# Shaping a minibinder for a bacterial DUF493 protein

Our target is a bacterial protein containing a DUF493 domain. The site we are looking at spans several strands, their neighboring loops and helices, and the end of the chain.

Target sequence: MIDYICLIFTKLISLTNKSTKSEEFYSRFEKQLKESQDWPGSYLFKFIVKDVEGEVSKLKKILKNYDGDISQKSSSNNKFISLSFKYFASNPSKIIKIYKEVSSIDSIISL

We begin with this 74-residue, three-helix minibinder: LRHLIRTLKRILRIAKRNGMDELVDMLEFIISELEEILEEFGESPQVRAQAEFMRENIYEAIEKYTAEWEEENQ

Backbone model:
Amino acid sequence: MIDYICLIFTKLISLTNKSTKSEEFYSRFEKQLKESQDWPGSYLFKFIVKDVEGEVSKLKKILKNYDGDISQKSSSNNKFISLSFKYFASNPSKIIKIYKEVSSIDSIISL
Amino acid sequence: LRHLIRTLKRILRIAKRNGMDELVDMLEFIISELEEILEEFGESPQVRAQAEFMRENIYEAIEKYTAEWEEENQ
């Protein structure tokens, strides 16, 4: 049963050998951002973190270094926090920098 | 983005059947956020680029939570 679940998910997501975020991963996304919208411009971050000690506050500490609008909500079972951050950026490198900074947070899922 | 949501809903169903409670909670919340993005912004070029980025991050999280669950349920 357990082995079948792992195999099923692998087939569904078509992701094997996916490692932690690499410079190539961020470089590819930066190029896509440059091509997909005009700069300077507004960007909406959405982050999901576990609602456990230190994770939300660490995320907020990073984001407070940037001038933008923060809002958050909790999942229905209160296990996760979604944090939305609207930020006006001069270029897509500013977006990548923020993603790289928050990637140090263990439970983070960047949307 | 609609394709990503559909795939995540299939994974959610499997996770529910197998009692993977933390993964279920995570997926329900992610799907809700993605449906909100789709409703508000549609599938613009920017949303499509962001969808590719978020897909990789979501799939990595699914892999992590599945591995942790398997380790706990050996």
């Amino acid at each position: 049963m357990i082995d079948y679940i792992c195999l099923i998910f692998t087939k569904l997501i078509s992701l094997t050998n996916k490692s932690t975020k690499s410079e190539e991963f961020y470089s590819r996304f930066e190029k896509q951002l440059k091509e997909s919208q005009d700069w300077p411009g507004s960007y909406l971050f959405k982050f999901i973190v576990k609602d456990v000690e230190g994770e939300v506050s660490k995320l907020k500490k990073i984001l407070k270094n940037y001038d933008g609008d923060i809002s958050q909500k909790s999942s229905s079972n209160n296990k996760f926090i979604s944090l939305s951050f609207k930020y006006f950026a001069s270029n897509p490198s500013k977006i990548i920098k923020i993603y790289k900074e928050v990637s140090s947070i263990d439970s983070i899922i960047s949307l | 983005l609609r394709h990503l949501i559909r795939t995540l809903k299939r994974i959610l169903r499997i996770a529910k059947r197998n009692g993977m409670d933390e993964l279920v909670d995570m997926l329900e919340f992610i799907i809700s956020e993605l449906e909100e993005i789709l409703e508000e912004f549609g599938e613009s070029p920017q949303v499509r680029a962001q969808a590719e980025f978020m897909r990789e991050n979501i799939y990595e999280a699914i892999e992590k939570y599945t591995a942790e669950w398997e380790e706990e349920n050996q």

Every structure here is predicted, and every verdict on binding is computed from those models rather than measured. Each trial edits the best design so far, which we call the reference.

## Helices 2 and 3 across the site

Trial 1 combines p.Asp25Glu and p.Met26Leu in helix 2, and it ranks better. Asp25 forms a salt bridge with target Lys79; the longer glutamate trades it for hydrogen bonds to target Ser75 and the loop backbone from Asn77 to Lys79. Leu26, like methionine, rests against target Phe80 and Ile109. Better reach into the loop may explain the gain, but we cannot separate the edits. Both enter the reference.

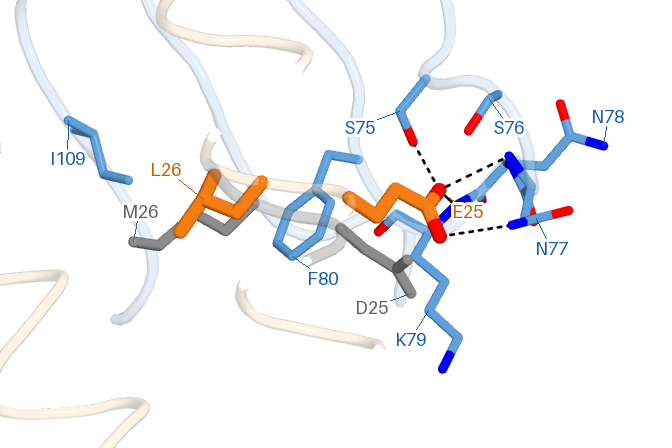
Edits p.Asp25Glu and p.Met26Leu, old side chains gray and new orange, with target Ser75 through Phe80 and Ile109 in blue. In every panel, a dashed line is a polar contact in that particular model; the text counts only contacts that most of the models share.

Trial 2, p.Glu33Asp with p.Gln50Tyr, is predicted to destabilize the complex. The shorter Asp33 keeps its salt bridge to target Lys73 but loses the one to Lys46. On helix 3, Tyr50 gives up glutamine's hydrogen bond to the target's Leu111 backbone and lies against target Phe29, Leu33 and Tyr43. Either change could be responsible.

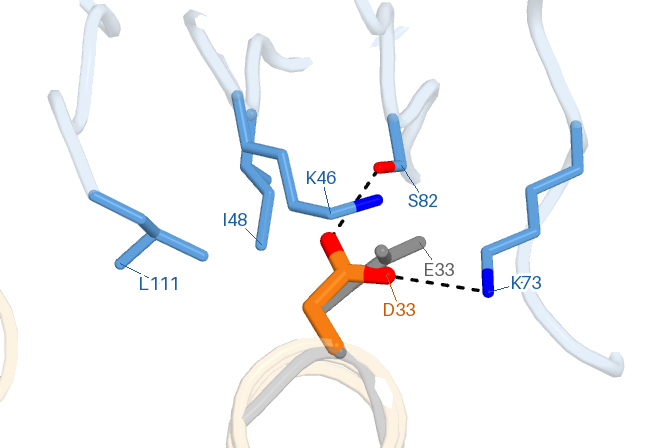
Edit p.Glu33Asp beside target Lys46, Lys73 and Ser82.

In trial 3, p.Glu33Asp and p.Lys64Asn leave predicted affinity about the same. The bridge to target Lys46 goes again, as does binder Lys64's bridge to target Asp106. Both seem dispensable, which casts suspicion on the tyrosine in trial 2. We keep the reference, as we do after any tie or loss.

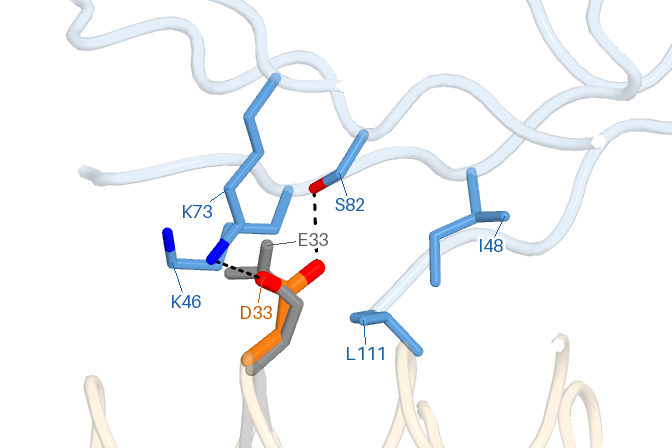
Edit p.Glu33Asp among target Lys46, Lys73, Ser82 and Leu111.

Trial 4 brings p.Arg10Lys and p.Glu70Leu, and the ranking hardly moves. Arg10, on helix 1, only grazes target Leu12, and lysine finds no lasting partner. Late in helix 3, Leu70 removes a negative charge near target Asp3 but replaces a backbone hydrogen bond to target Cys6 with packing. Those effects may cancel.

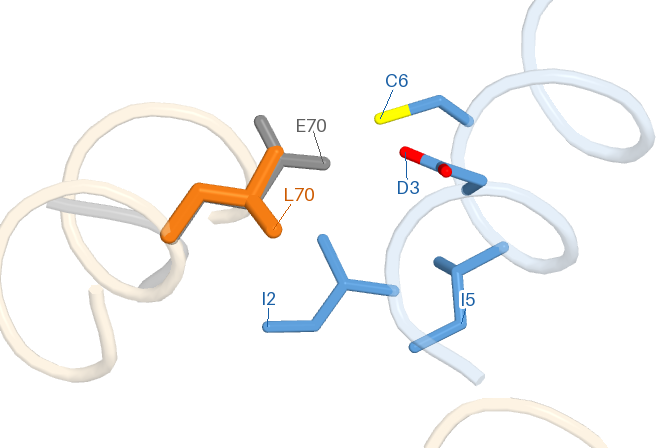
Edit p.Glu70Leu near target Asp3 and Cys6.

With p.Leu26Val and p.Arg55Pro in trial 5, predicted affinity is lower. The smaller Val26 reaches target Phe80 but no longer Ile109. Binder position 55 has no stable target contact either way, but proline lacks the backbone hydrogen that a helix relies on. Lost packing and a strained helix 3 are both plausible causes.

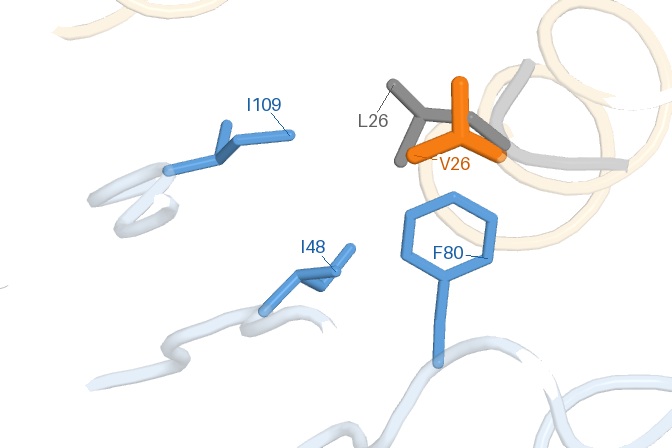
Edit p.Leu26Val with target Ile48, Phe80 and Ile109.

## The target's helices and the Phe80 patch

Trial 6 pairs p.Gln50Tyr with p.Phe53Tyr and ranks worse. Tyr50 keeps the backbone bond to target Leu111 and adds a hydrogen bond to target Tyr99. Binder Phe53 nestles among target Phe25, Tyr26, Phe29 and Tyr99; as tyrosine, it exchanges Tyr26 for Lys21. A hydroxyl may fit this aromatic cluster poorly, though either edit could carry the cost.

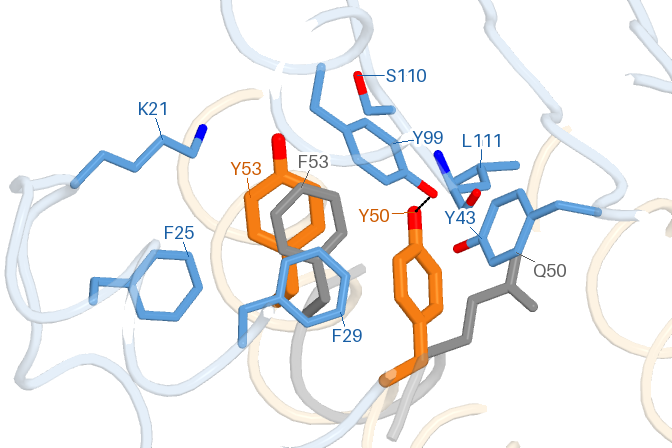
Edits p.Gln50Tyr and p.Phe53Tyr with target Phe25, Phe29, Tyr99 and Leu111.

Trial 7 makes p.Phe53Val alone, which is predicted to destabilize the complex. Valine still meets target Phe25 and Phe29 but loses Tyr26 and Tyr99. Being hydrophobic is apparently not enough here: the broad phenyl ring spans a surface that a small branched side chain cannot.

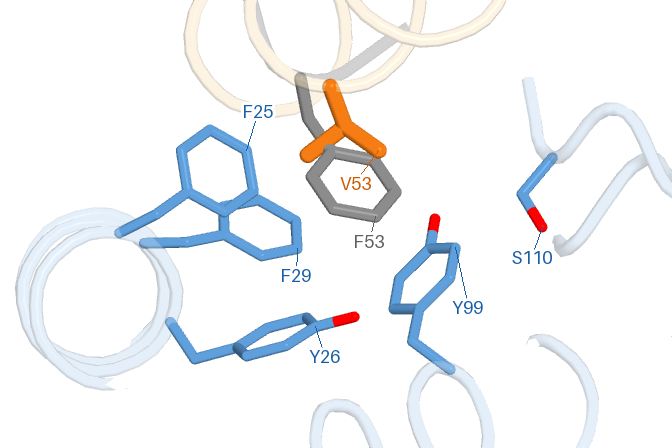
Edit p.Phe53Val facing target Phe25, Tyr26, Phe29 and Tyr99.

For trial 8, p.Ile11Met and p.Glu63Asp, predicted affinity is essentially unchanged. On helix 1, Met11 extends isoleucine's contact with target Phe9 to Leu12 and Ile13, while binder position 63 loses a marginal contact with target Lys18. So touching more residues need not improve a design.

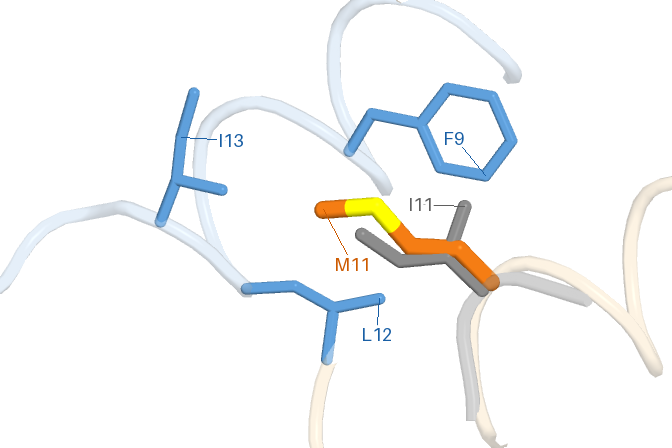
Edit p.Ile11Met beside target Phe9, Leu12 and Ile13.

Trial 9 introduces p.Ile11Tyr and p.Leu26His, and it ranks far worse. Tyr11 only brushes target Phe9, where isoleucine sits snugly, and the more polar His26 keeps target Phe80 but loses Ile109. Disturbing two hydrophobic patches together may account for the size of the drop.

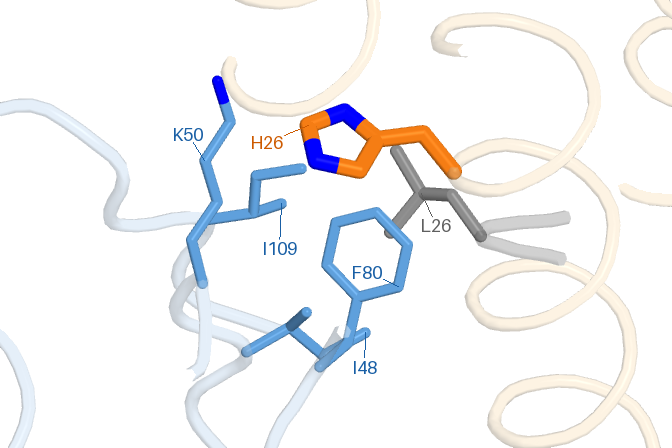
Edit p.Leu26His with target Ile48, Lys50, Phe80 and Ile109.

In trial 10, p.Ile37Asn and p.Phe53Leu give lower predicted affinity. Ile37, on helix 2, leans on target Lys46, a contact that asparagine does not maintain. Leu53 retains most of the aromatic cluster but loses target Tyr26, just as tyrosine and valine do. That pattern is suggestive, although the asparagine may contribute too.

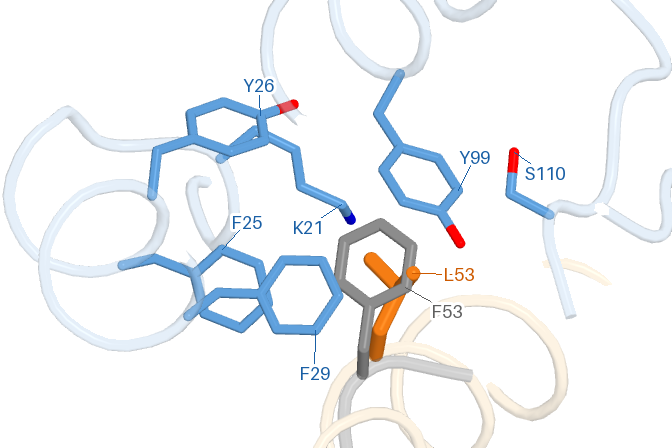
Edit p.Phe53Leu amid target Phe25, Tyr26, Phe29 and Tyr99.

Trial 11, p.Glu60Ser with p.Glu70Leu, ranks about level with the reference. Ser60 gives up a salt bridge to target Lys21, and Leu70 lies against target Ile2 and Cys6, without glutamate's like charge near Asp3. Since trial 4 also tolerates Leu70, this salt bridge probably adds little.

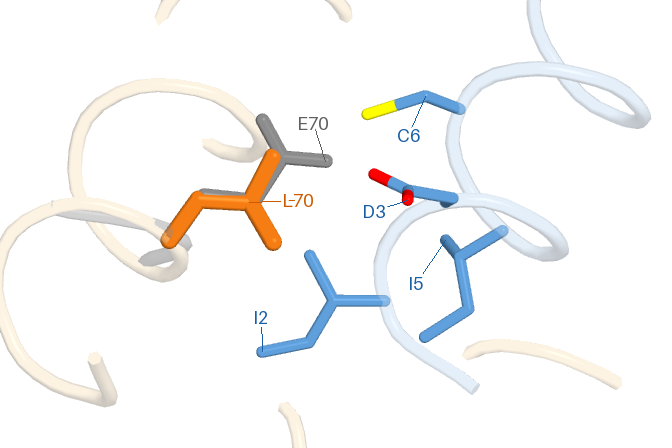
Edit p.Glu70Leu alongside target Ile2, Asp3 and Cys6.

## Helix 2 against the target's strands

Trial 12 makes p.Leu26Gln and p.Ile62His, and predicted affinity is far lower. Gln26 still touches target Phe80 and Ile109, but sets a polar amide against their nonpolar side chains. On helix 3, His62 loses isoleucine's faint contacts with target Phe9 and Ile13. Burying polar groups may be the cost, at either position or both.

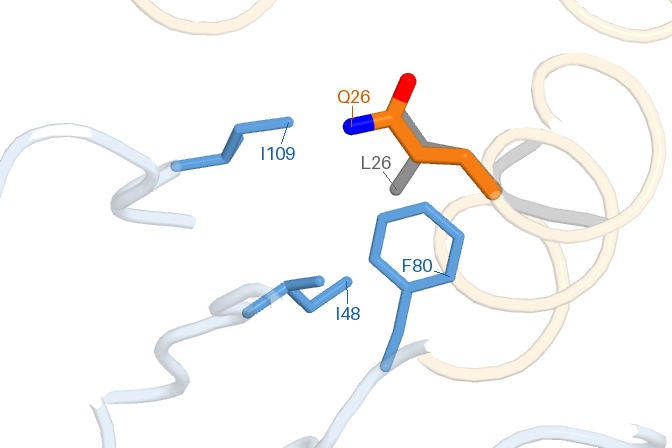
Edit p.Leu26Gln near target Ile48, Phe80 and Ile109.

Trial 13 is p.Leu26Phe by itself, and it ranks worse. The ring keeps both of leucine's partners, target Phe80 and Ile109. But look at the neighbors: binder Glu22 loses its salt bridge to target Lys50, and binder Glu25 its hydrogen bond to target Ser75. The extra bulk probably unsettles the surrounding fit.

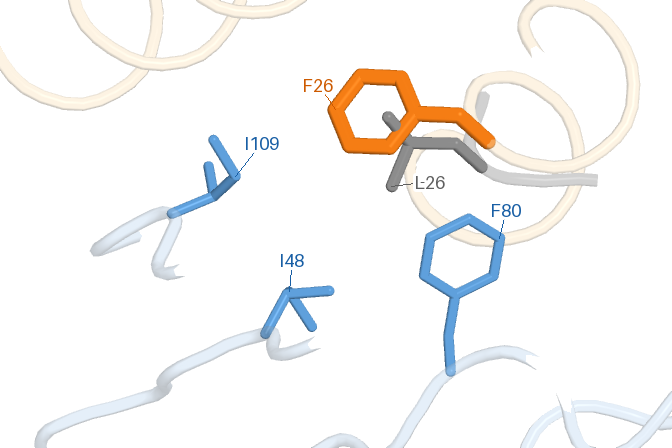
Edit p.Leu26Phe beside target Ile48, Phe80 and Ile109.

Trial 14 combines p.Leu26Phe with p.Phe41Tyr and is predicted to destabilize the complex greatly. The losses around Phe26 recur, while Tyr41, on helix 2, contacts target Leu44 as phenylalanine does. Comparison with trial 13 suggests that the hydroxyl carries a further cost in this background, though the contacts do not show why.

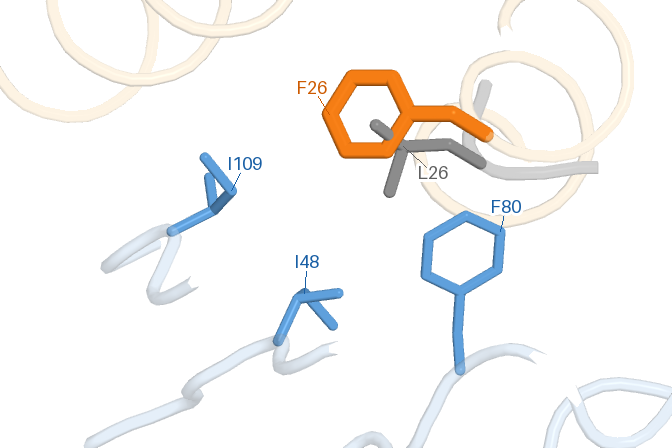
Edit p.Leu26Phe in the paired variant, with target Ile48, Phe80 and Ile109.

## Along helix 3

Trial 15 makes p.Gln46Leu, and predicted affinity is higher. Early in helix 3, glutamine rests against target Gln37, whereas leucine settles against target Ser36 and Tyr43. Nearby, binder Gln50 gains hydrogen bonds to target Tyr43 and the Leu44 backbone. Leucine plausibly suits the tyrosine ring and helps position its own neighbor. Although binder Lys64 loses its bridge to target Asp106, this design becomes the reference.

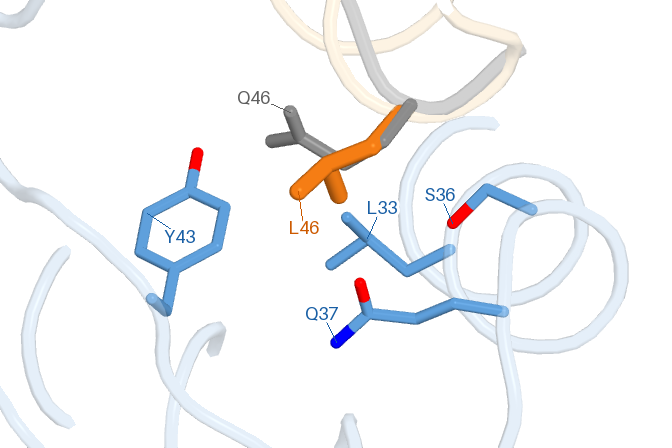
Edit p.Gln46Leu with target Ser36, Gln37 and Tyr43.

In trial 16, p.Trp69Ile ranks worse. Near the other end of helix 3, tryptophan lies against target Ile5, while isoleucine holds no lasting contact. Binder Gln50 also loses its hydrogen bond to target Tyr43. The large indole seems to supply reach that isoleucine lacks.

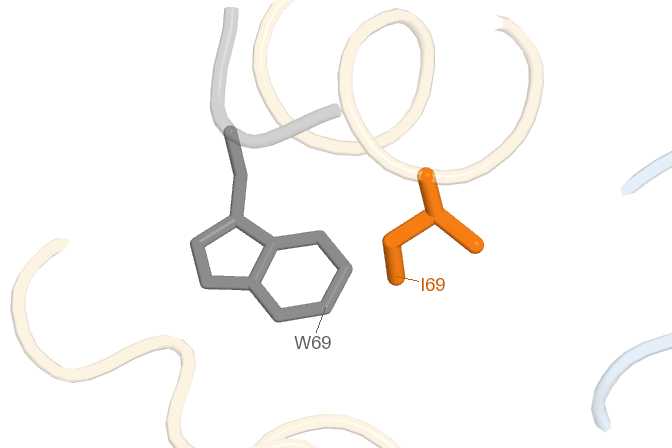
Edit p.Trp69Ile, with the old binder overlaid on the new pose and no target residue near enough to draw.

Trial 17 joins p.Glu22Trp to p.Gln50Tyr, and predicted affinity is far lower. On helix 2, Trp22 forfeits the salt bridge to target Lys50 and only skims target Lys79 and Phe80. Tyr50 keeps glutamine's partners and adds target Phe29 and Tyr99, yet binder Leu46 comes off target Tyr43. Lost charge pairing, crowding or both could be at work.

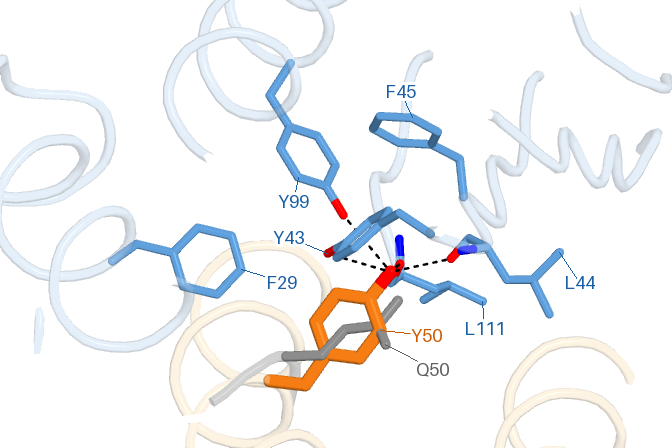
Edit p.Gln50Tyr among target Phe29, Tyr43, Leu44, Tyr99 and Leu111.

Trial 18, p.Asn73Ser, leaves the ranking much as it is. At the tip of helix 3, neither side chain engages the target consistently, which likely explains the indifference.

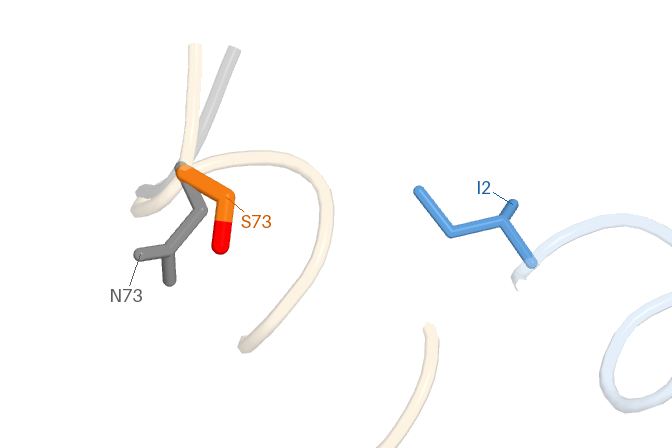
Edit p.Asn73Ser with target Ile2.

## The whole interface

The best design overall comes from trial 15. It carries p.Asp25Glu, p.Met26Leu and p.Gln46Leu, ranks better than the start, and has a confidently predicted interface.

Final sequence: LRHLIRTLKRILRIAKRNGMDELVELLEFIISELEEILEEFGESPLVRAQAEFMRENIYEAIEKYTAEWEEENQ

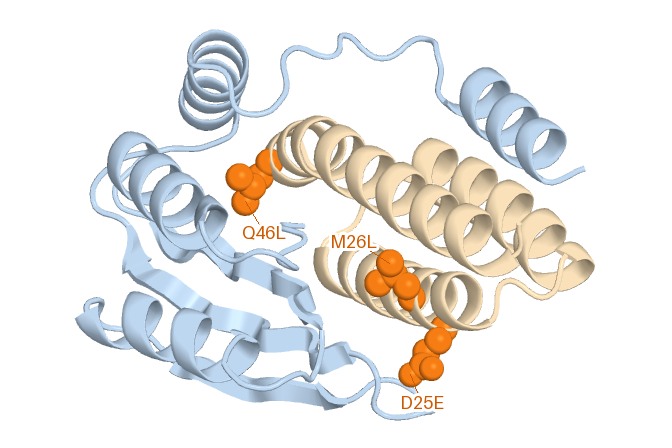
The final complex, target pale blue and binder pale orange, with side chains that differ from the start as orange spheres.

So what does this target want? On binder helix 2, the predictions favor Glu25, long enough to reach the target's loop backbone, together with Leu26, a medium-sized nonpolar side chain against target Phe80 and Ile109. Binder Phe29, never edited, covers the adjacent strands, and position 33 appears to accept either acid opposite target Lys73.

On helix 3, they favor leucine at 46 against target Tyr43, a hydrogen-bonding glutamine at 50, phenylalanine at 53 in the aromatic cluster, and tryptophan at 69 reaching target Ile5. The salt bridges from binder positions 60 and 64 seem to matter less.

The clearest predicted penalties come from phenylalanine at binder position 26, valine at 53 and isoleucine at 69. Paired edits also caution against small or polar residues at 26, tyrosine at 41 or 50, and proline within helix 3. Above all, the predictions favor side chains that match each nonpolar patch in size while leaving their neighbors' hydrogen bonds intact.